The surface this antibody covers is built mostly from helices, with aromatic and aliphatic side chains lying among charged ones. It belongs to a tetratricopeptide repeat protein from an unclassified Myxococcus, and the sequence shown may be a single domain.

Target: MGLVFFEKGDFRKAEEHYRKALALEVTTTNQLALLQALVRQERTLDAPRRAEMQRLYGELKRYGGDRVDIWSNLTYVAFHLDDIPTTHRAAQRAIALGATTWHPYFYGDIAEAVGEPPNPTRALSFLERAEQLGGPRKHIASFRERLLEAQRPR

Starting antibody Fv: VH: QVQLQESGPGLVKPSQTLSLTCTVSGGPDLGRYSYWSWIRQPPGKGLEWIGVIFRRYLVLYSPSLKSRVSISWDTSKNQFSLKLSSVTPADTAVYYCAREKHYFFIEIIDYWGQGTMVTVSS VL: QSALTQPPSVSGTPGQSVTISCAGANNDDDDDDDVSWYQQLPGTAPKLMIYKVSKRPSGIPDRFSGSKSGNTASLTISGLQAEDEADYYCASTDDIGNWVFGTGTKLTVL

Computed backbone of the complex, before any changes:
């Protein structure tokens, strides 16, 4: 139920359905589903729902299992919450577990470009992989240009 | 919330380099992980986007200014800077620093500094 | 680069509605729904009023609304007040993320 509304972009209805699912059974999957619906509405969240989003995120950062879908979605959430260390860690775990979606590669390229140490060559290779997996063309082009510009001598 | 403050000289001579700094303060999303931009407005005219820096390092510049502009980040001071070389009187404008938010492929400019007037004159 | 054309000025009387248009250059970018609107009061920095064509940030009154028809976005201000007198800019990004601002519209409240 909630997934249908989420894929249609009705994140408020997705949130409602994921709350019902979470009230029936507390699982990492249900927590992540609710978290994603809240993150997609971040710009319009009231204070209680923003606090709930932050609390759920804090719990999900401690995930230690082997599900690629959890790590891939944590990459995406961490990136959109500006948590680059978590983005990097989650992307590496998702890729090591055999991720076949573009998300850990796309968000992982940023973490590699600005990591400690920076690795822009690996970042560009992740971006190429994200493109092969059907990632968003406009944003891939933008990040590629930014990576190339940052490597140009000044 | 996030606060932005421009600083730099108000008068620059032609052919010199205009150099401005934006100090970022407030909020938990300070400088390190956001998109930080410069936008200018010549007197009585419209807004012109100059460029942006993301992750302290990843830049994108307006094509019309790309050959003369650089934007950089100073980690130790939570500041980012604009340098615009070879200025002429046409570069006279109010210069704003701003924060861009790019998430879920929605793009906005949600926080603006107060602006600083820069006059290019001999 | 796309150009965003706005009328140079519009006017209205208190309590009425005014509409400011933002016409895009011909482009085939399906992201035309990314149009945002900025209010600039005299002597101040711009302020975000509307994003993604029609969405309002927290704190923006519902008398500010946005819409799109074809390649033209519109900002409508209903219940016009004297303090709405300002310059208004539409904006969007091009295919690689460069920002393009509209030409700007001066709103006068008569």
């Amino acid at each position: 139920m909630g997934l249908v509304f989420f894929e249609k972009g009705d994140f408020r209805k997705a949130e409602e359905h994921y709350r019902k699912a979470l009230a029936l059974e507390v699982t990492t999957t249900n927590q992540l589903a609710l978290l994603q619906a809240l993150v997609r509405q971040e710009r319009t969240l009231d204070a209680p729902r923003r606090a709930e989003m932050q609390r759920l995120y804090g719990e999900l950062k401690r995930y230690g299992g082997d599900r690629v879908d959890i790590w891939s979605n944590l990459t995406y959430v961490a990136f959109h919450l500006d948590d680059i260390p978590t983005t990097h860690r989650a992307a590496q775990r998702a890729i090591a577990l055999g991720a076949t979606t573009w998300h850990p590669y796309f968000y992982g390229d940023i973490a590699e470009a600005v990591g400690e140490p920076p690795n822009p060559t690996r970042a560009l290779s992740f971006l190429e992989r994200a493109e092969q997996l059907g990632g968003p063309r406009k944003h891939i082009a933008s990040f590629r240009e930014r990576l190339l510009e940052a490597q140009r001598p000044r | 919330q996030v606060q932005l403050q421009e600083s730099g000289p108000g008068l620059v001579k032609p052919s010199q380099t205009l150099s401005l700094t934006c100090t970022v303060s407030g909020g938990p999303d300070l400088g390190r992980y956001s998109y930080w931009s410069w936008i200018r407005q010549p007197p009585g005219k419209g807004l012109e986007w100059i460029g942006v820096i993301f992750r302290r390092y990843l830049v994108l510049y307006s094509p019309s200014l790309k050959s003369r502009v650089s934007i950089s980040w100073d980690t130790s001071k939570n500041q980012f800077s604009l340098k615009l070389s070879s200025v002429t009187p046409a570069d006279t404008a109010v210069y704003y620093c701003a924060r861009e938010k790019h998430y879920f492929f929605i793009e906005i400019i949600d926080y603006w500094g107060q602006g600083t007037m820069v006059t290019v004159s001999s | 680069q796309s150009a965003l054309t706005q009328p140079p000025s519009v006017s209205g009387t208190p309590g009425q509605s005014v509409t400011i248009s933002c016409a895009g250059a011909n482009n085939d970018d399906d992201d035309d729904d990314d149009v945002s609107w900025y209010q600039q009061l005299p002597g101040t920095a711009p302020k975000l009023m509307i994003y993604k064509v029609s969405k309002r940030p927290s704190g923006i009154p519902d008398r500010f609304s946005g819409s799109k028809s074809g390649n033209t976005a519109s900002l409508t201000i209903s219940g016009l007040q004297a303090e709405d007198e300002a310059d208004y800019y539409c904006a969007s990004t091009d295919d690689i993320g460069n920002w393009v601002f509209g030409t700007g519209t001066k709103l006068t409240v008569l």

Every structure and outcome here is computed, with nothing measured at the bench. Numbering runs sequentially along each chain. Antibody residues are marked heavy-chain or light-chain, and all others belong to the target. Each candidate is compared with the template, the best design so far.

## Candidate 1

The mutations are heavy-chain L60R + light-chain G97R. Heavy-chain Leu60, in CDR-H2, rests against Glu145 and Arg146, while light-chain Gly97, in CDR-L3, grazes Lys138.

The candidate is predicted to bind worse and is dropped. No reliable pose emerges, so its contacts are unknown. Adding positive charge near Arg146 and Lys138 may be unfavorable.

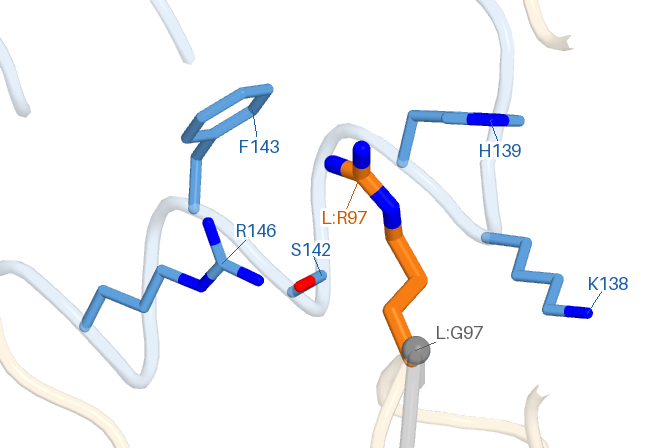
Light-chain G97R near Lys138, His139 and Ser142, with the old side chain gray, the new one orange and target residues blue. The close-ups each come from a single predicted structure, whose polar contacts are dashed; some don't hold up in repeat predictions, and the text doesn't count them.

## Candidate 2

Heavy-chain L60Q + light-chain G97A changes the same leucine beside Glu145 and Arg146 and the same glycine beside Lys138.

The modelled interaction gets stronger, and this becomes the template. Heavy-chain Gln60 hydrogen-bonds to Ser142 and Arg146, and light-chain Ala97 brushes Lys138 and Ser142. Heavy-chain Val69 loses its backbone hydrogen bond to Arg154. A neutral amide plausibly suits this polar spot better than leucine, though the alanine may also contribute.

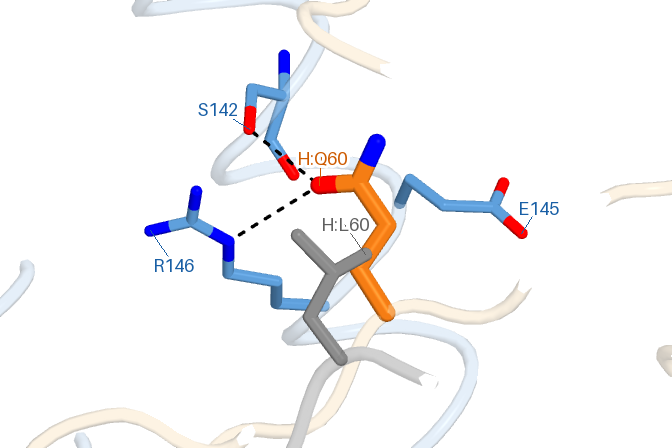
Heavy-chain L60Q with Ser142, Glu145 and Arg146.

## Candidate 3

Heavy-chain R55V shortens a CDR-H2 arginine that leans on Ile84.

Predicted binding is about the same, so the template stays. The valine touches Val114 instead, apparently trading one nonpolar contact for another of similar worth.

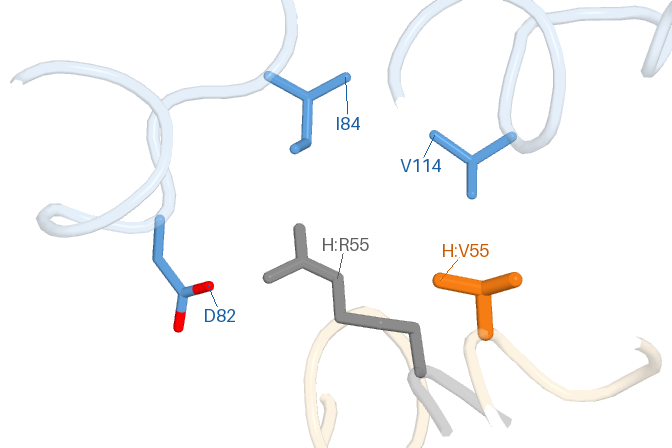
Heavy-chain R55V with Asp82, Ile84 and Val114.

## Candidate 4

In heavy-chain L58V + F104W, the leucine being replaced lies against Arg146 and Leu147. The phenylalanine, in CDR-H3, sits against Arg40, Tyr76 and His80.

This candidate is expected to be a much weaker binder and is set aside. Heavy-chain Val58 meets Phe143 and Arg146 but misses Leu147. Heavy-chain Trp104 keeps the old partners and adds Val39, and heavy-chain Tyr103 reaches His80. The valine may be too short or the tryptophan too bulky, but the pair cannot be separated.

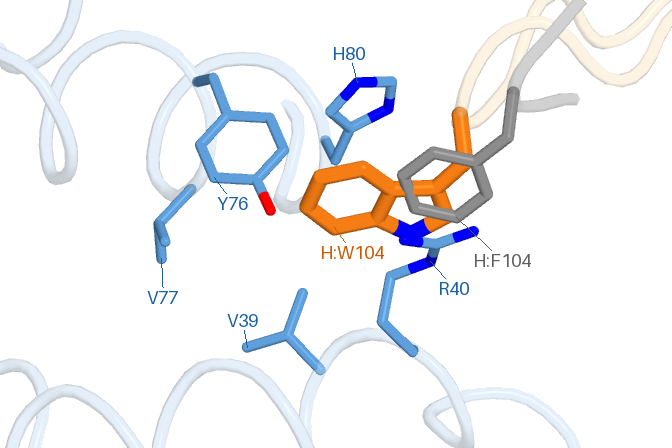
Heavy-chain F104W with Val39, Arg40, Tyr76 and His80.

## Candidate 5

Heavy-chain F104N puts a small amide in place of the ring touching Arg40, Tyr76 and His80.

It comes out behind in the prediction, and the phenylalanine is kept. The asparagine still touches Arg40 and hydrogen-bonds to Tyr76, but leaves His80. Heavy-chain Phe105 also loses Phe106, and light-chain Ile96 loses Ala141. A hydrogen bond seems a poor substitute for a ring that fits this site.

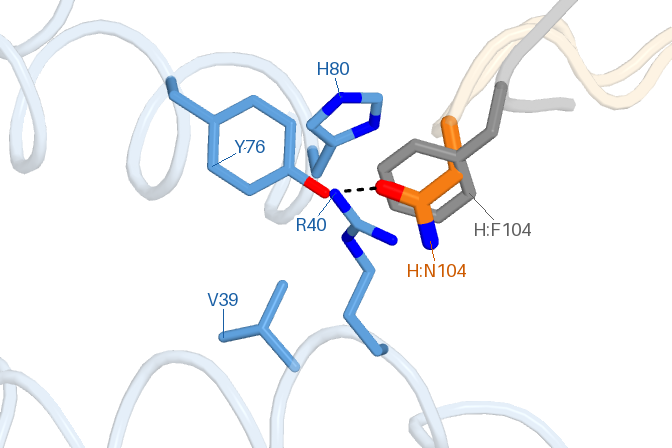
Heavy-chain F104N with Arg40, Tyr76 and His80.

## Candidate 6

Heavy-chain F54L + F105W alters two phenylalanines. The first, in CDR-H2, contacts Ile110 and Phe143, and the second, in CDR-H3, nestles among Trp102, Phe106, Pro136 and His139.

The prediction is essentially level, and neither mutation is carried forward. Heavy-chain Leu54 touches Val114 and Phe143. Heavy-chain Trp105 moves to Arg40, Tyr76 and His80, while heavy-chain Phe104 loses Arg40 and His80. Heavy-chain Arg55 gains a salt bridge to Glu116, and heavy-chain Tyr33 meets Phe79. Gains and losses may cancel in this rearrangement.

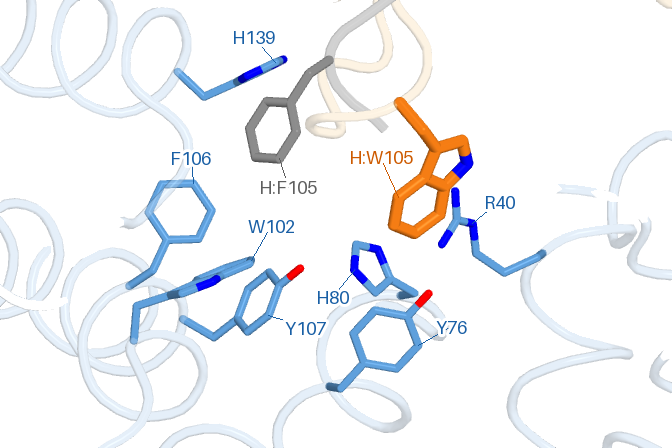
Heavy-chain F105W with Arg40, Tyr76, His80, Trp102, Phe106 and His139.

## Candidate 7

Heavy-chain Y33L + Q60E replaces a CDR-H1 tyrosine that has no stable contact in the template, along with the glutamine bonded to Ser142 and Arg146.

The candidate is predicted to bind more weakly and is discarded. Heavy-chain Leu33 reaches Phe79 and Asp82, and heavy-chain Lys66 gains a salt bridge to Glu149. Heavy-chain Glu60 touches Arg146 without the glutamine's hydrogen bonds. Their loss, and a negative charge near Glu145, could explain the result, though the leucine may share responsibility.

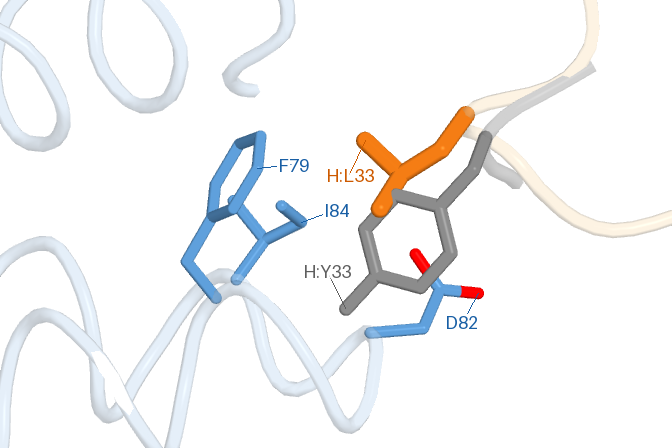
Heavy-chain Y33L with Phe79, Asp82 and Ile84, the old binder laid onto the new pose.

## Candidate 8

Heavy-chain L58F + F105H changes the leucine on Arg146 and Leu147 and the phenylalanine among Trp102, Phe106, Pro136 and His139.

The modelled interaction gets far weaker, leaving the template in place. Heavy-chain Phe58 spreads onto Ala113, Val114 and Ala150, while heavy-chain Tyr57 loses Ala150. Heavy-chain His105 finds no lasting partner, and light-chain Ile96 loses Ala141. Crowding in CDR-H2 and a vacated aromatic site may both be costly.

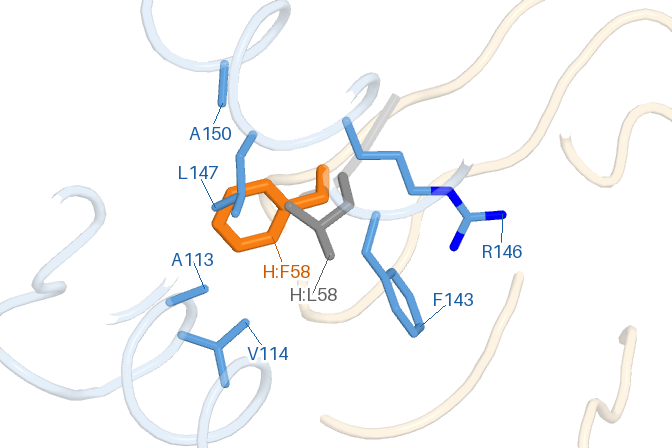
Heavy-chain L58F with Ala113, Val114, Arg146, Leu147 and Ala150.

## Candidate 9

The mutations are heavy-chain Y61F + light-chain D32Y. The tyrosine only skims Glu149, and the aspartate, in CDR-L1, has no consistent contact.

Predicted binding hardly moves, and the template is retained. Heavy-chain Phe61 still skims Glu149, and light-chain Tyr32 settles against Pro136 and His139. The contacts do not explain why this added packing brings no gain.

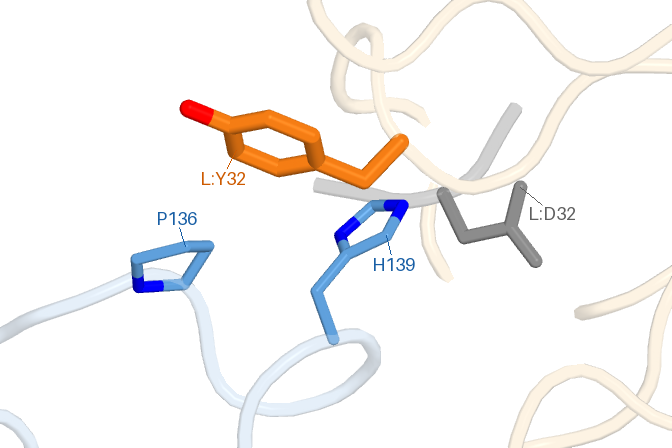
Light-chain D32Y with Pro136 and His139, the old binder laid onto the new pose.

## Candidate 10

Heavy-chain F105Y adds a hydroxyl to the ring lodged among Trp102, Phe106, Pro136 and His139.

This is expected to be a weaker binder and is not kept. The tyrosine shifts to Arg40 and His80, while heavy-chain Phe104 loses Arg40 and picks up His139. The original site seems to fit phenylalanine best, since tryptophan, histidine and tyrosine all leave it. The tryptophan candidate may have broken even through its compensating contacts.

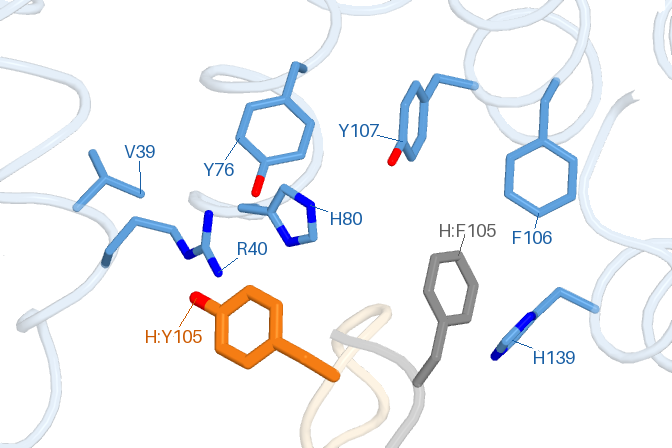
Heavy-chain F105Y with Arg40, His80, Phe106 and His139.

## Candidate 11

Heavy-chain Y57W + Y103V replaces a CDR-H2 tyrosine lying across Ala113, Val114, Pro118 and Ala150, and a CDR-H3 tyrosine touching Arg43.

The candidate ties with the template in the prediction and does not replace it. Heavy-chain Trp57 keeps the old partners except Val114, and heavy-chain Val103 makes no regular contact. Both positions appear tolerant, unless opposing effects cancel.

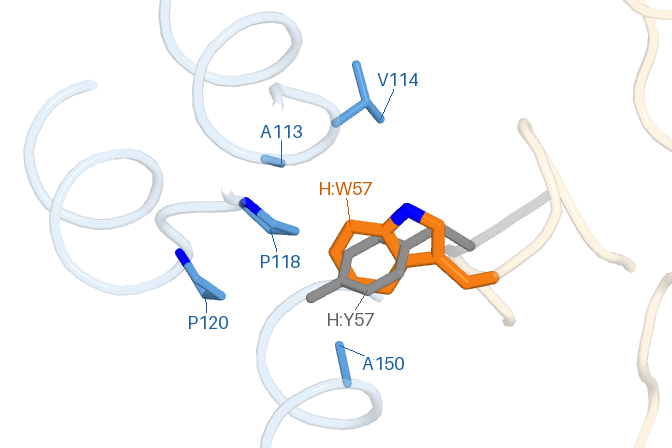
Heavy-chain Y57W with Ala113, Val114, Pro118 and Ala150.

## Candidate 12

Heavy-chain L58W puts a large ring where leucine meets Arg146 and Leu147.

It is predicted to bind worse, so the leucine stays. The tryptophan covers Ala113, Val114, Leu147 and Ala150 but gives up Arg146. Heavy-chain Tyr57 again loses Ala150, and heavy-chain Lys66 comes close to the like-charged Arg152. Large rings here seem to compete with their neighbor. Since the valine candidate also fell behind, leucine may be the best-matched size.

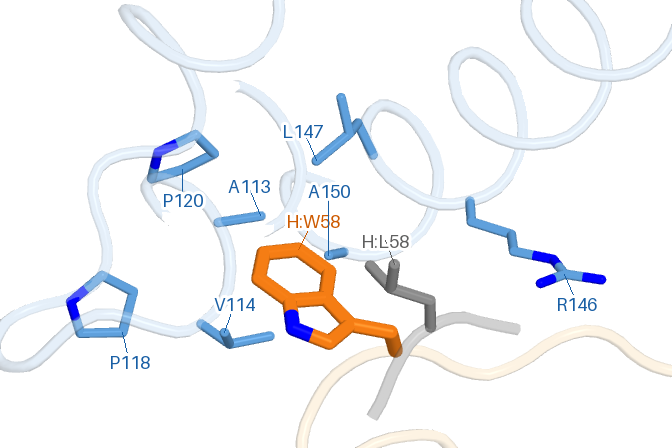
Heavy-chain L58W with Ala113, Val114, Arg146, Leu147 and Ala150.

## Candidate 13

Heavy-chain R32N + Y103F changes a CDR-H1 arginine with no persistent contact in the template, and the tyrosine beside Arg43.

The candidate comes out ahead in the prediction and becomes the template. Heavy-chain Asn32 lightly touches Asp82, and heavy-chain Phe103 stays on Arg43. Elsewhere, heavy-chain Phe54 gains Phe79, heavy-chain Leu58 gains Val114, and heavy-chain Lys101 meets Arg43. The loops may be seating more closely, but neither mutation can be credited alone.

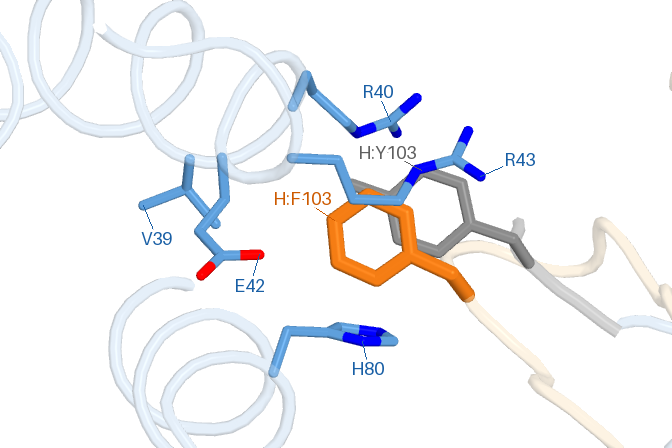
Heavy-chain Y103F with Arg40, Glu42, Arg43 and His80.

## Candidate 14

Heavy-chain F54W enlarges the ring that now contacts Phe79, Ile110, Val114 and Phe143.

It is predicted to bind more tightly and takes over as the template. The tryptophan holds Ile110, Val114 and Phe143, while heavy-chain Asn32 now lies against Phe79 and hydrogen-bonds to its backbone and to Asp82. Heavy-chain Tyr33, Arg55 and Leu58 lose Asp82, Ile84 and Val114, respectively. This hydrophobic patch accepted leucine in an earlier pairing, but tryptophan probably fills it more fully and may help position CDR-H1.

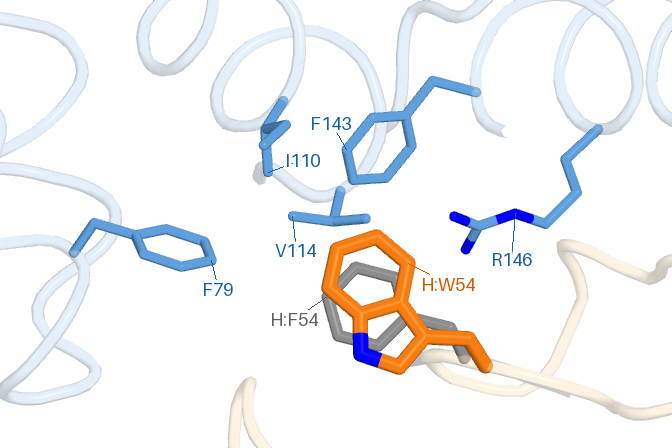
Heavy-chain F54W with Phe79, Ile110, Val114 and Phe143.

## The resulting design

The best design overall is candidate 14, carrying heavy-chain R32N + F54W + L60Q + Y103F and light-chain G97A. It is predicted to bind far better than the starting antibody, and its interface is modelled with confidence.

Final antibody Fv: VH: QVQLQESGPGLVKPSQTLSLTCTVSGGPDLGNYSYWSWIRQPPGKGLEWIGVIWRRYLVQYSPSLKSRVSISWDTSKNQFSLKLSSVTPADTAVYYCAREKHFFFIEIIDYWGQGTMVTVSS VL: QSALTQPPSVSGTPGQSVTISCAGANNDDDDDDDVSWYQQLPGTAPKLMIYKVSKRPSGIPDRFSGSKSGNTASLTISGLQAEDEADYYCASTDDIANWVFGTGTKLTVL

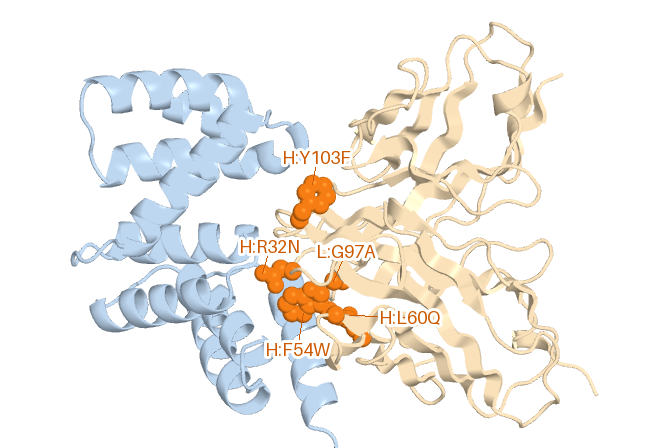
The whole final complex, with the target pale blue, the binder pale orange and side chains that differ from the start as orange spheres.

## What this target wants

The predictions favor well-fitted hydrophobic side chains at the core. These are heavy-chain Trp54 on Ile110, Val114 and Phe143, heavy-chain Leu58 on Arg146 and Leu147, heavy-chain Phe104 against Val39, Arg40, Tyr76 and His80, and heavy-chain Phe105 among Trp102, Phe106, Pro136 and His139.

Around that core they favor neutral amides, with heavy-chain Gln60 at Ser142 and heavy-chain Asn32 at Phe79 and Asp82, although each arrived with a second mutation. Complementary charges line the rim, where light-chain Asp29 and Asp31 pair with Arg137 and Lys138, and heavy-chain Lys66 pairs with Glu145.

The predictions argue against resizing heavy-chain Leu58 or replacing heavy-chain Phe104 or Phe105. Less certainly, they disfavor charge at heavy-chain position 60 and arginine at light-chain position 97. Extra bulk earns a clear predicted gain only at heavy-chain position 54, so a larger side chain should not be preferred merely because it touches more of the target.